Reading side-chain swaps in a helical minibinder

The starting design is a 73-residue minibinder that lays two helices across the beta sheet of its target, a nuclear transport factor 2 family protein from Flavobacteriaceae.

Target sequence: MKLIVCSLLFFLSLNVFAQNRSTLEVYRHHEEALLNKNKAEIMKDYDENSIIVTPDGKVNKGLEEISKTFDYAFAEFFPENIEMHKLQEVIEEGIVFLVYKVSDGTTGKEVTPFAVDTFVIEDGKIKYQTIASQMPPEN

Starting binder sequence: MSREEVARALDELFQEFERDSLRELRRFARVVRRLARAGDEEGLIETAREFSRFQQEEASLPLEEYHRIARQA

From the binder's first helix, F17, S21, L22 and L25 gather around target F97, while F28 and V32 meet target Y128. The second helix runs past target V53, T130 and F114. Binder R26, R33 and E41 form salt bridges with target E92, E122 and K61, respectively.

Nothing here is measured in a lab: the structures are predicted, and each effect is judged from the modelled interface. Every mutant is built on the best design so far, called the baseline, and compared with it.

Engineered into the starting design, R49K preserves predicted binding. Lysine rests against target V59 as arginine did. Both offer a long hydrocarbon stem with a positive tip, so they seem interchangeable here. The baseline keeps arginine.

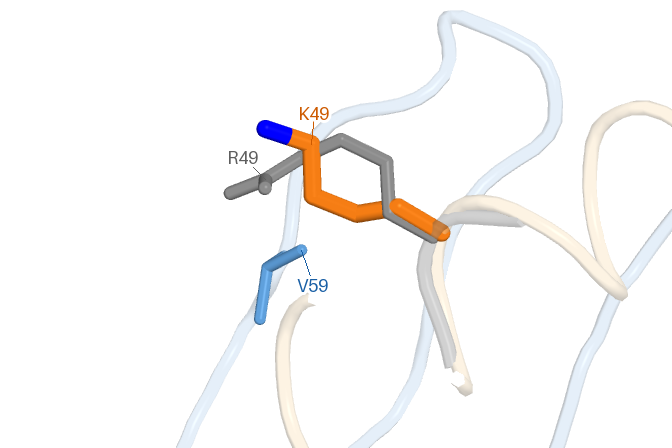
R49K beside target V59, with the old side chain gray, the new one orange and target residues blue. Only one of the repeated predictions is pictured each time, with dashes for its possible hydrogen bonds; the text counts only contacts that most of the models share.

Predicted binding after S21R is far worse than the baseline's. The small serine lies against target F97, and with arginine the model cannot place the binder reliably. A long, charged side chain probably finds too little room on this hydrophobic patch.

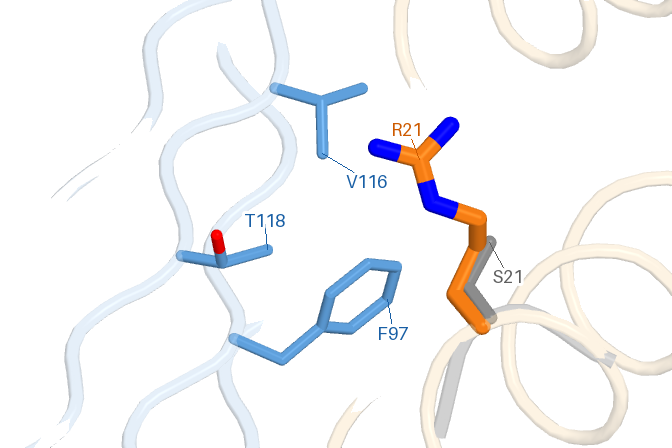
S21R with target F97, V116 and T118.

For mutant E41A, computed affinity drops sharply. Glutamate forms a salt bridge with target K61, whereas alanine makes no lasting contact with the target. The charge pair may help hold this end of the second helix in place.

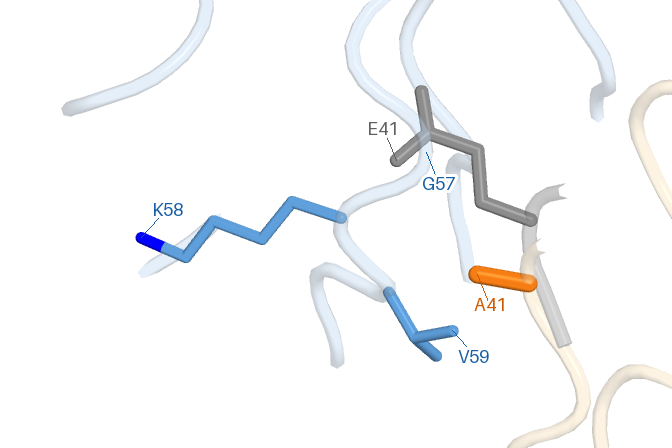
E41A with target G57, K58 and V59, the old binder overlaid on the new pose.

The E18N mutant is predicted to bind less avidly than the baseline. Asparagine keeps the hydrogen bond to target Q88 and the contact with target F97, but no longer reaches target V90. Nearby, binder F14 loses its backbone hydrogen bond to Q88, and binder F17 leaves target F114. The shorter, neutral side chain seems to fit less well, despite a few new contacts elsewhere.

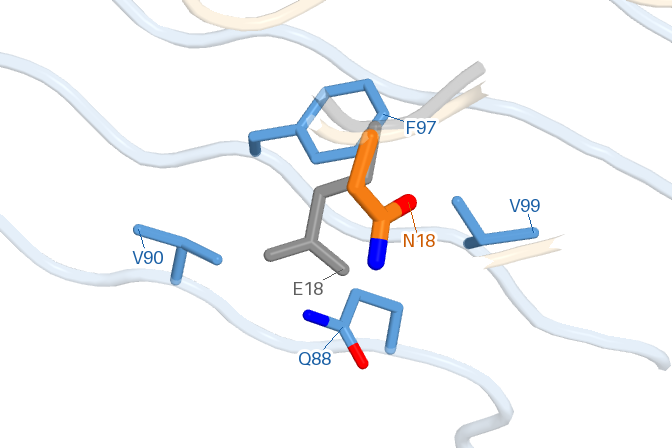
E18N with target Q88, V90, F97 and V99.

Introducing F17Y leaves predicted binding about where it was. Tyrosine covers target F97, F114 and V116 just as phenylalanine does. The ring is probably what matters, and the added hydroxyl brings no evident benefit, so the baseline keeps phenylalanine.

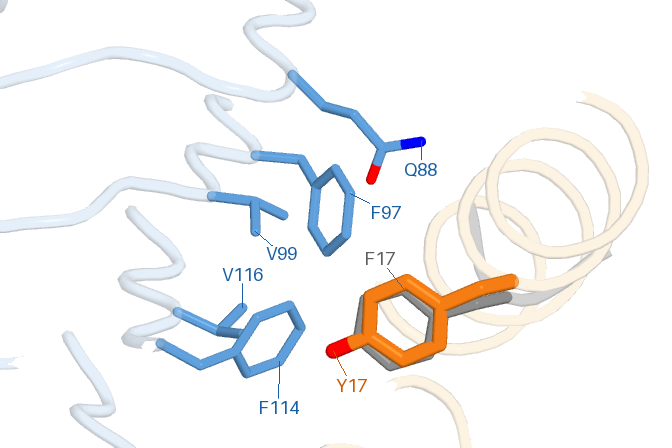
F17Y among target F97, V99, F114 and V116.

With A48E, modelled binding is much worse. Alanine only grazes target I51, V53 and T130, and the glutamate mutant has no dependable docking position. A carboxylate is costly to strip of water, which may explain its poor fit in this largely nonpolar spot.

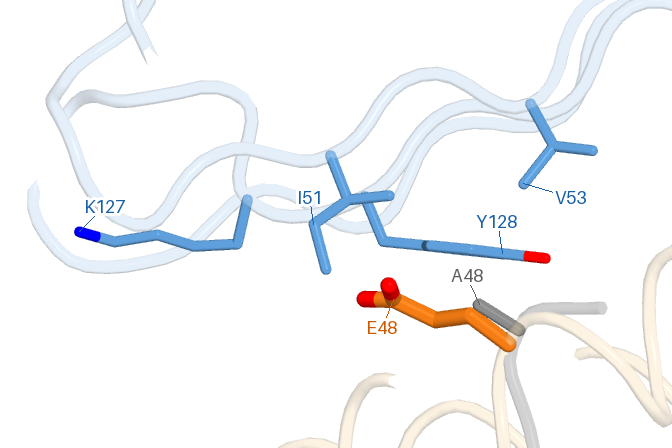
A48E near target I51, V53 and Y128.

Mutant E18H shows a large fall in predicted affinity. Histidine still touches target V90 and F97 but loses both the hydrogen bond and the packing with target Q88, while binder L22 comes away from F97. Taken with the asparagine result, this suggests that glutamate's flexible reach lets it span Q88 and V90 as neither replacement does.

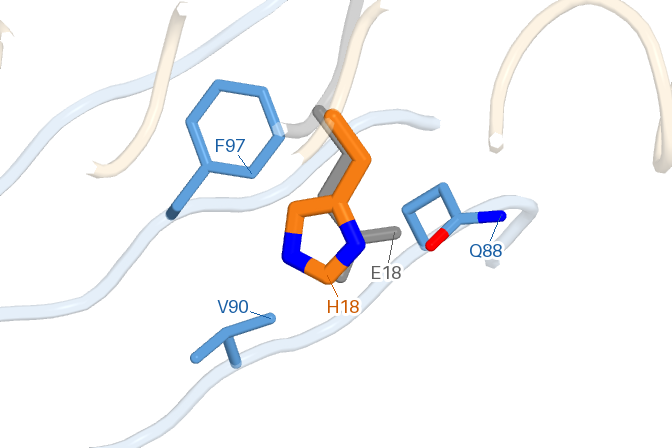
E18H with target Q88, V90 and F97.

Q55A is expected to bind far less avidly than the baseline. Glutamine lies against target V116, and once it is cut back to alanine, the model finds no convincing arrangement of the complex. The swap may leave a gap between helix and sheet, since even a polar side chain can serve as packing.

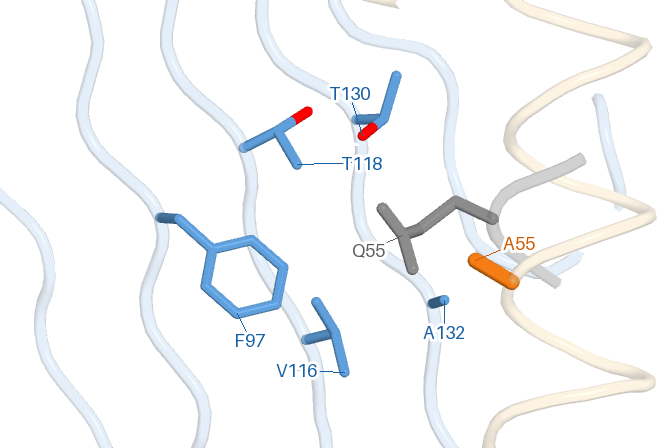
Q55A with target V116, T118 and T130.

The F17T swap greatly loosens predicted binding. Phenylalanine spans target F97, F114 and V116, and with threonine the binder's placement becomes uncertain. Tyrosine is tolerated here, so the likely problem is the loss of a broad aromatic surface that a short side chain cannot replace.

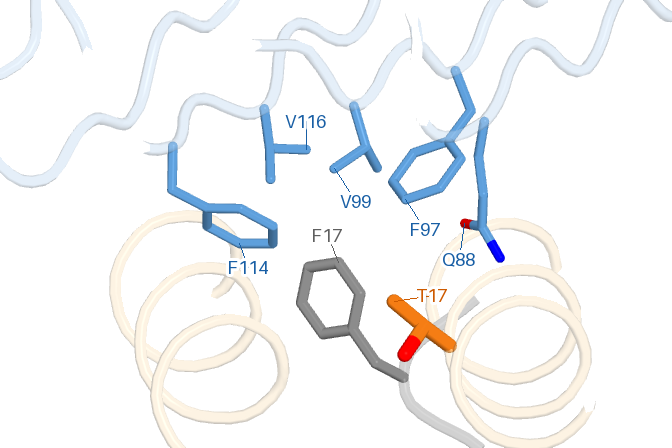
F17T among target F97, V99, F114 and V116.

Computed binding after A48G is far below the baseline's. Alanine's light touch on target I51, V53 and T130 becomes an equally light one on V53, Y128 and T130, and a few contacts even appear elsewhere. The contacts do not explain so large a loss. Glycine may destabilize the helix or leave a small cavity.

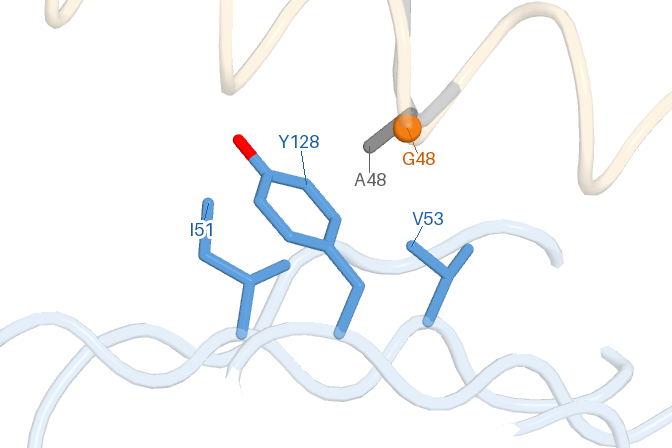
A48G near target I51, V53 and Y128.

In mutant L22R, predicted affinity decreases steeply. Leucine sits on target V90 and F97, while the arginine mutant cannot be docked with any certainty. Although target E92 is nearby, this position appears to need a hydrophobic side chain more than a complementary charge.

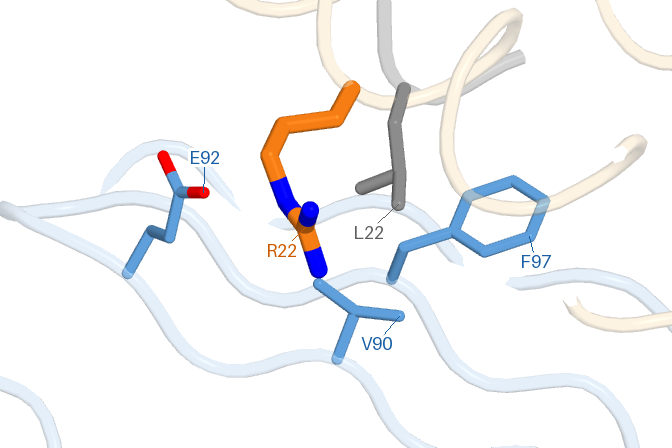
L22R with target V90, E92 and F97.

E41Y is predicted to bind much less tightly than the baseline. Tyrosine trades the salt bridge to target K61 for contact with target N49. Farther off, binder F17 loses target F114 and binder E18 loses its hydrogen bond to target Q88. Both a small and a large neutral residue now fare badly at position 41, which points to the negative charge as the useful feature.

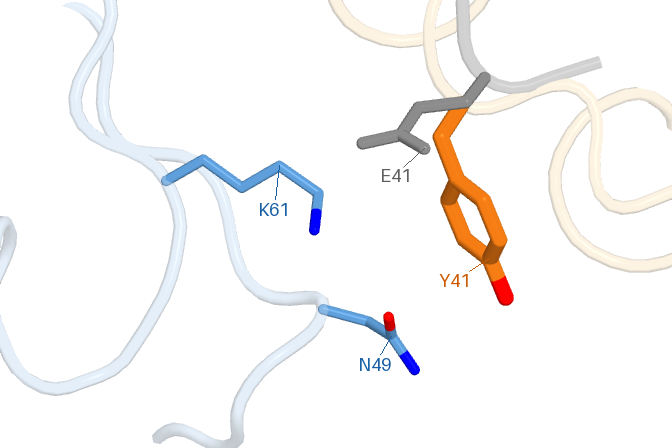
E41Y with target N49 and K61.

Built into the baseline, S21V maintains modelled binding. Valine touches target F97 as serine did. Binder L25 slips off that ring, and binder Q55 exchanges packing against target V116 for hydrogen bonds to the V116 backbone and to target T118. A compact side chain seems to fit whether polar or not. The baseline is still the starting design.

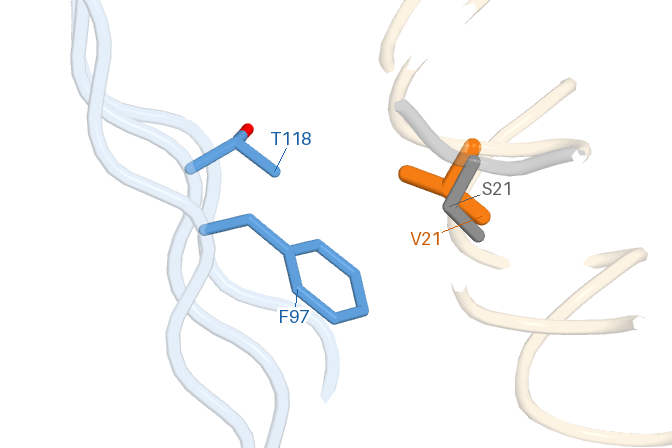
S21V with target F97 and T118.

Predicted binding after A48V is better than the baseline's. Where alanine only brushed the sheet, valine settles against target I51 and Y128. Its extra methyl groups probably fill spare nonpolar space without burying a charge. Binder I45 and Q55 lose contact with target V59 and V116, respectively, yet the balance is favorable, and A48V joins the baseline.

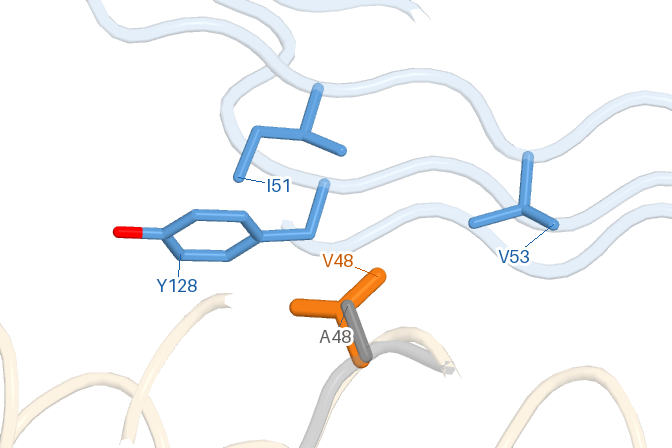
A48V near target I51, V53 and Y128.

For V48K, computed affinity is far lower than that of the new baseline. Valine's fit against target I51 and Y128 gives way to a complex the model cannot resolve reliably. Lysine fares as badly as glutamate, suggesting that this site rejects long, charged side chains of either sign.

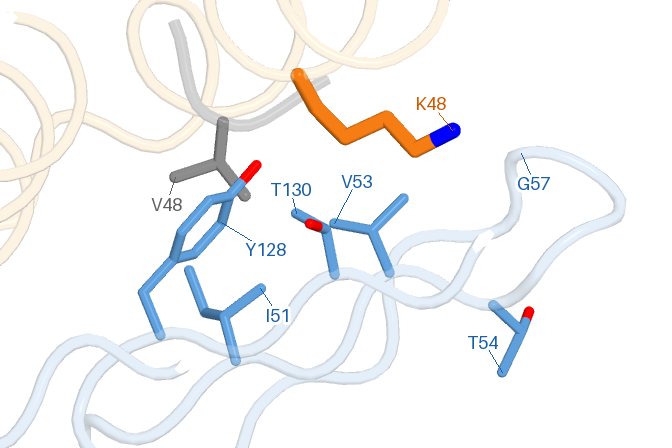
V48K with target I51, V53, Y128 and T130.

The P62T mutant is predicted to bind more avidly than the baseline. Proline leans on target F114, whereas threonine only skims it. Elsewhere, binder Q55 regains target V116 and binder R49 loses target V59. These contacts do not clearly account for the gain. Proline lacks the backbone NH used in helical hydrogen bonding, so removing it may let the second helix sit more comfortably. The baseline now carries A48V/P62T.

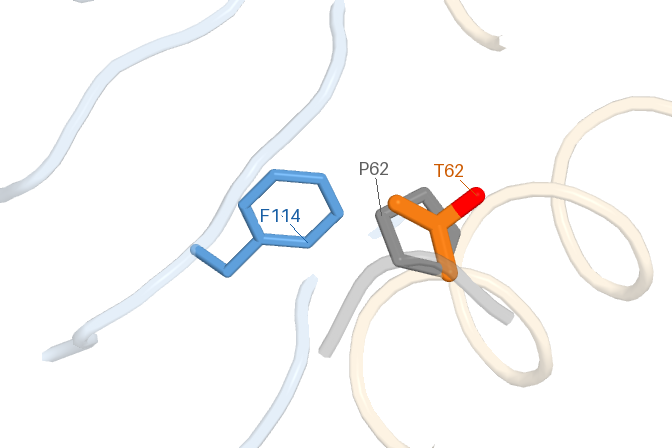
P62T beside target F114.

Adding R33S leaves predicted binding essentially unchanged. Arginine forms a salt bridge with target E122 and hydrogen bonds to the backbone of target G94 and I121, while serine retains only a faint touch on E122. Water may readily replace those polar interactions, so a well-connected residue need not be essential. The swap is not kept.

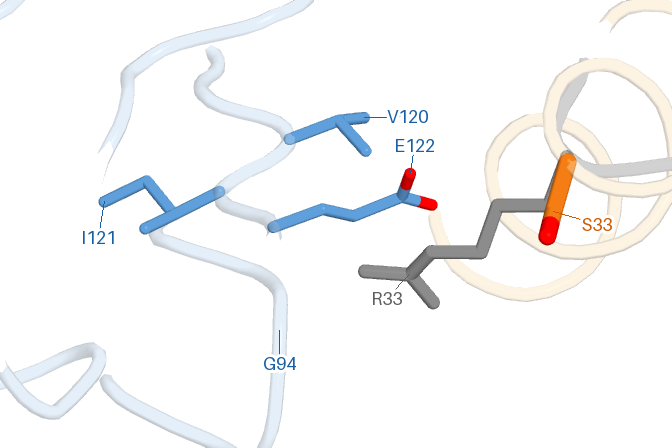
R33S with target G94, I121 and E122.

Modelled binding after L44G is on par with the baseline's. Leucine rests on target Y128, which glycine scarcely reaches. Binder I45 and V48 pick up contacts with target V59 and V53, respectively, perhaps offsetting the loss. Leucine stays in the baseline.

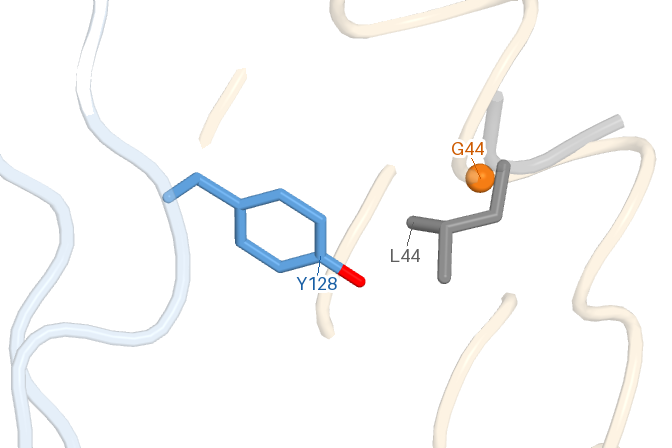
L44G beside target Y128.

Mutant S21W suffers a large drop in predicted affinity. Tryptophan keeps serine's contact with target F97 and extends to target V116, and some other contacts form too. However, binder Q55 loses target V116 and T118, and binder S52 loses target T130. The bulky ring probably pries the second helix from the sheet, consistent with a position that accepts valine but not arginine.

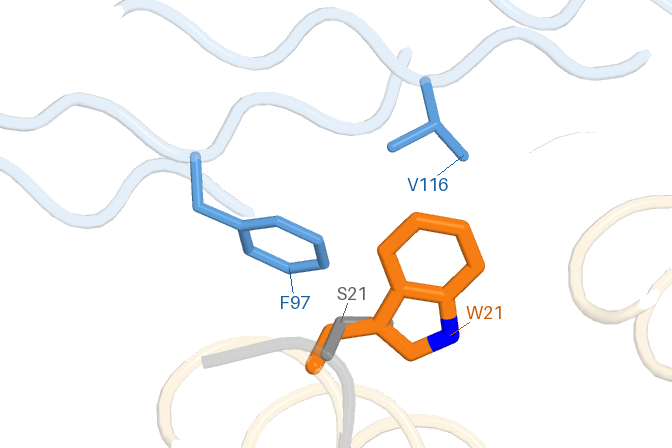
S21W with target F97 and V116.

The best design overall is A48V/P62T. It is predicted to bind far better than the starting design, and its interface is modelled with confidence.

Final binder sequence: MSREEVARALDELFQEFERDSLRELRRFARVVRRLARAGDEEGLIETVREFSRFQQEEASLTLEEYHRIARQA

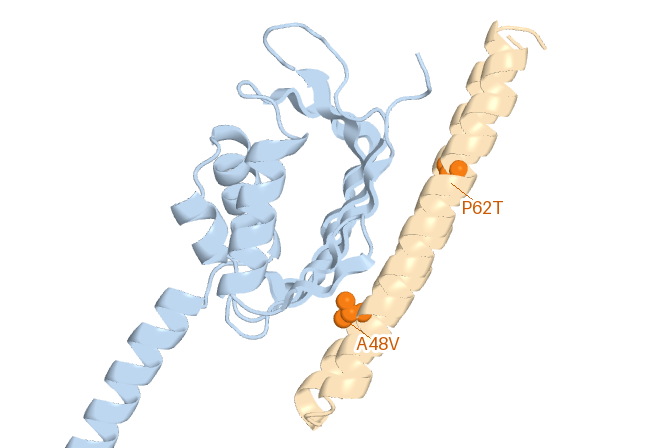
The final complex, with the target pale blue, the binder pale orange and the side chains that differ from the start as orange spheres.

For this target, the predictions favor close-fitting, mostly hydrophobic coverage of the sheet. Around target F97, they call for an aromatic ring at binder position 17, a hydrophobic residue such as leucine at 22, and a compact serine or valine at 21. Against target I51 and Y128, valine is the best residue tried at binder position 48. Near target F114, threonine is preferred to proline at binder position 62.

The polar binder residues that the predictions favor keeping are E41 opposite target K61, E18 across target Q88 and V90, and Q55 over target V116. Binder R33, L44 and R49 appear more forgiving, though each is tested with only one replacement. The swaps to avoid are long, charged side chains at binder positions 21, 22 and 48, bulk at 21, glycine at 48, loss of the negative charge at 41, and trimming at 17 or 55.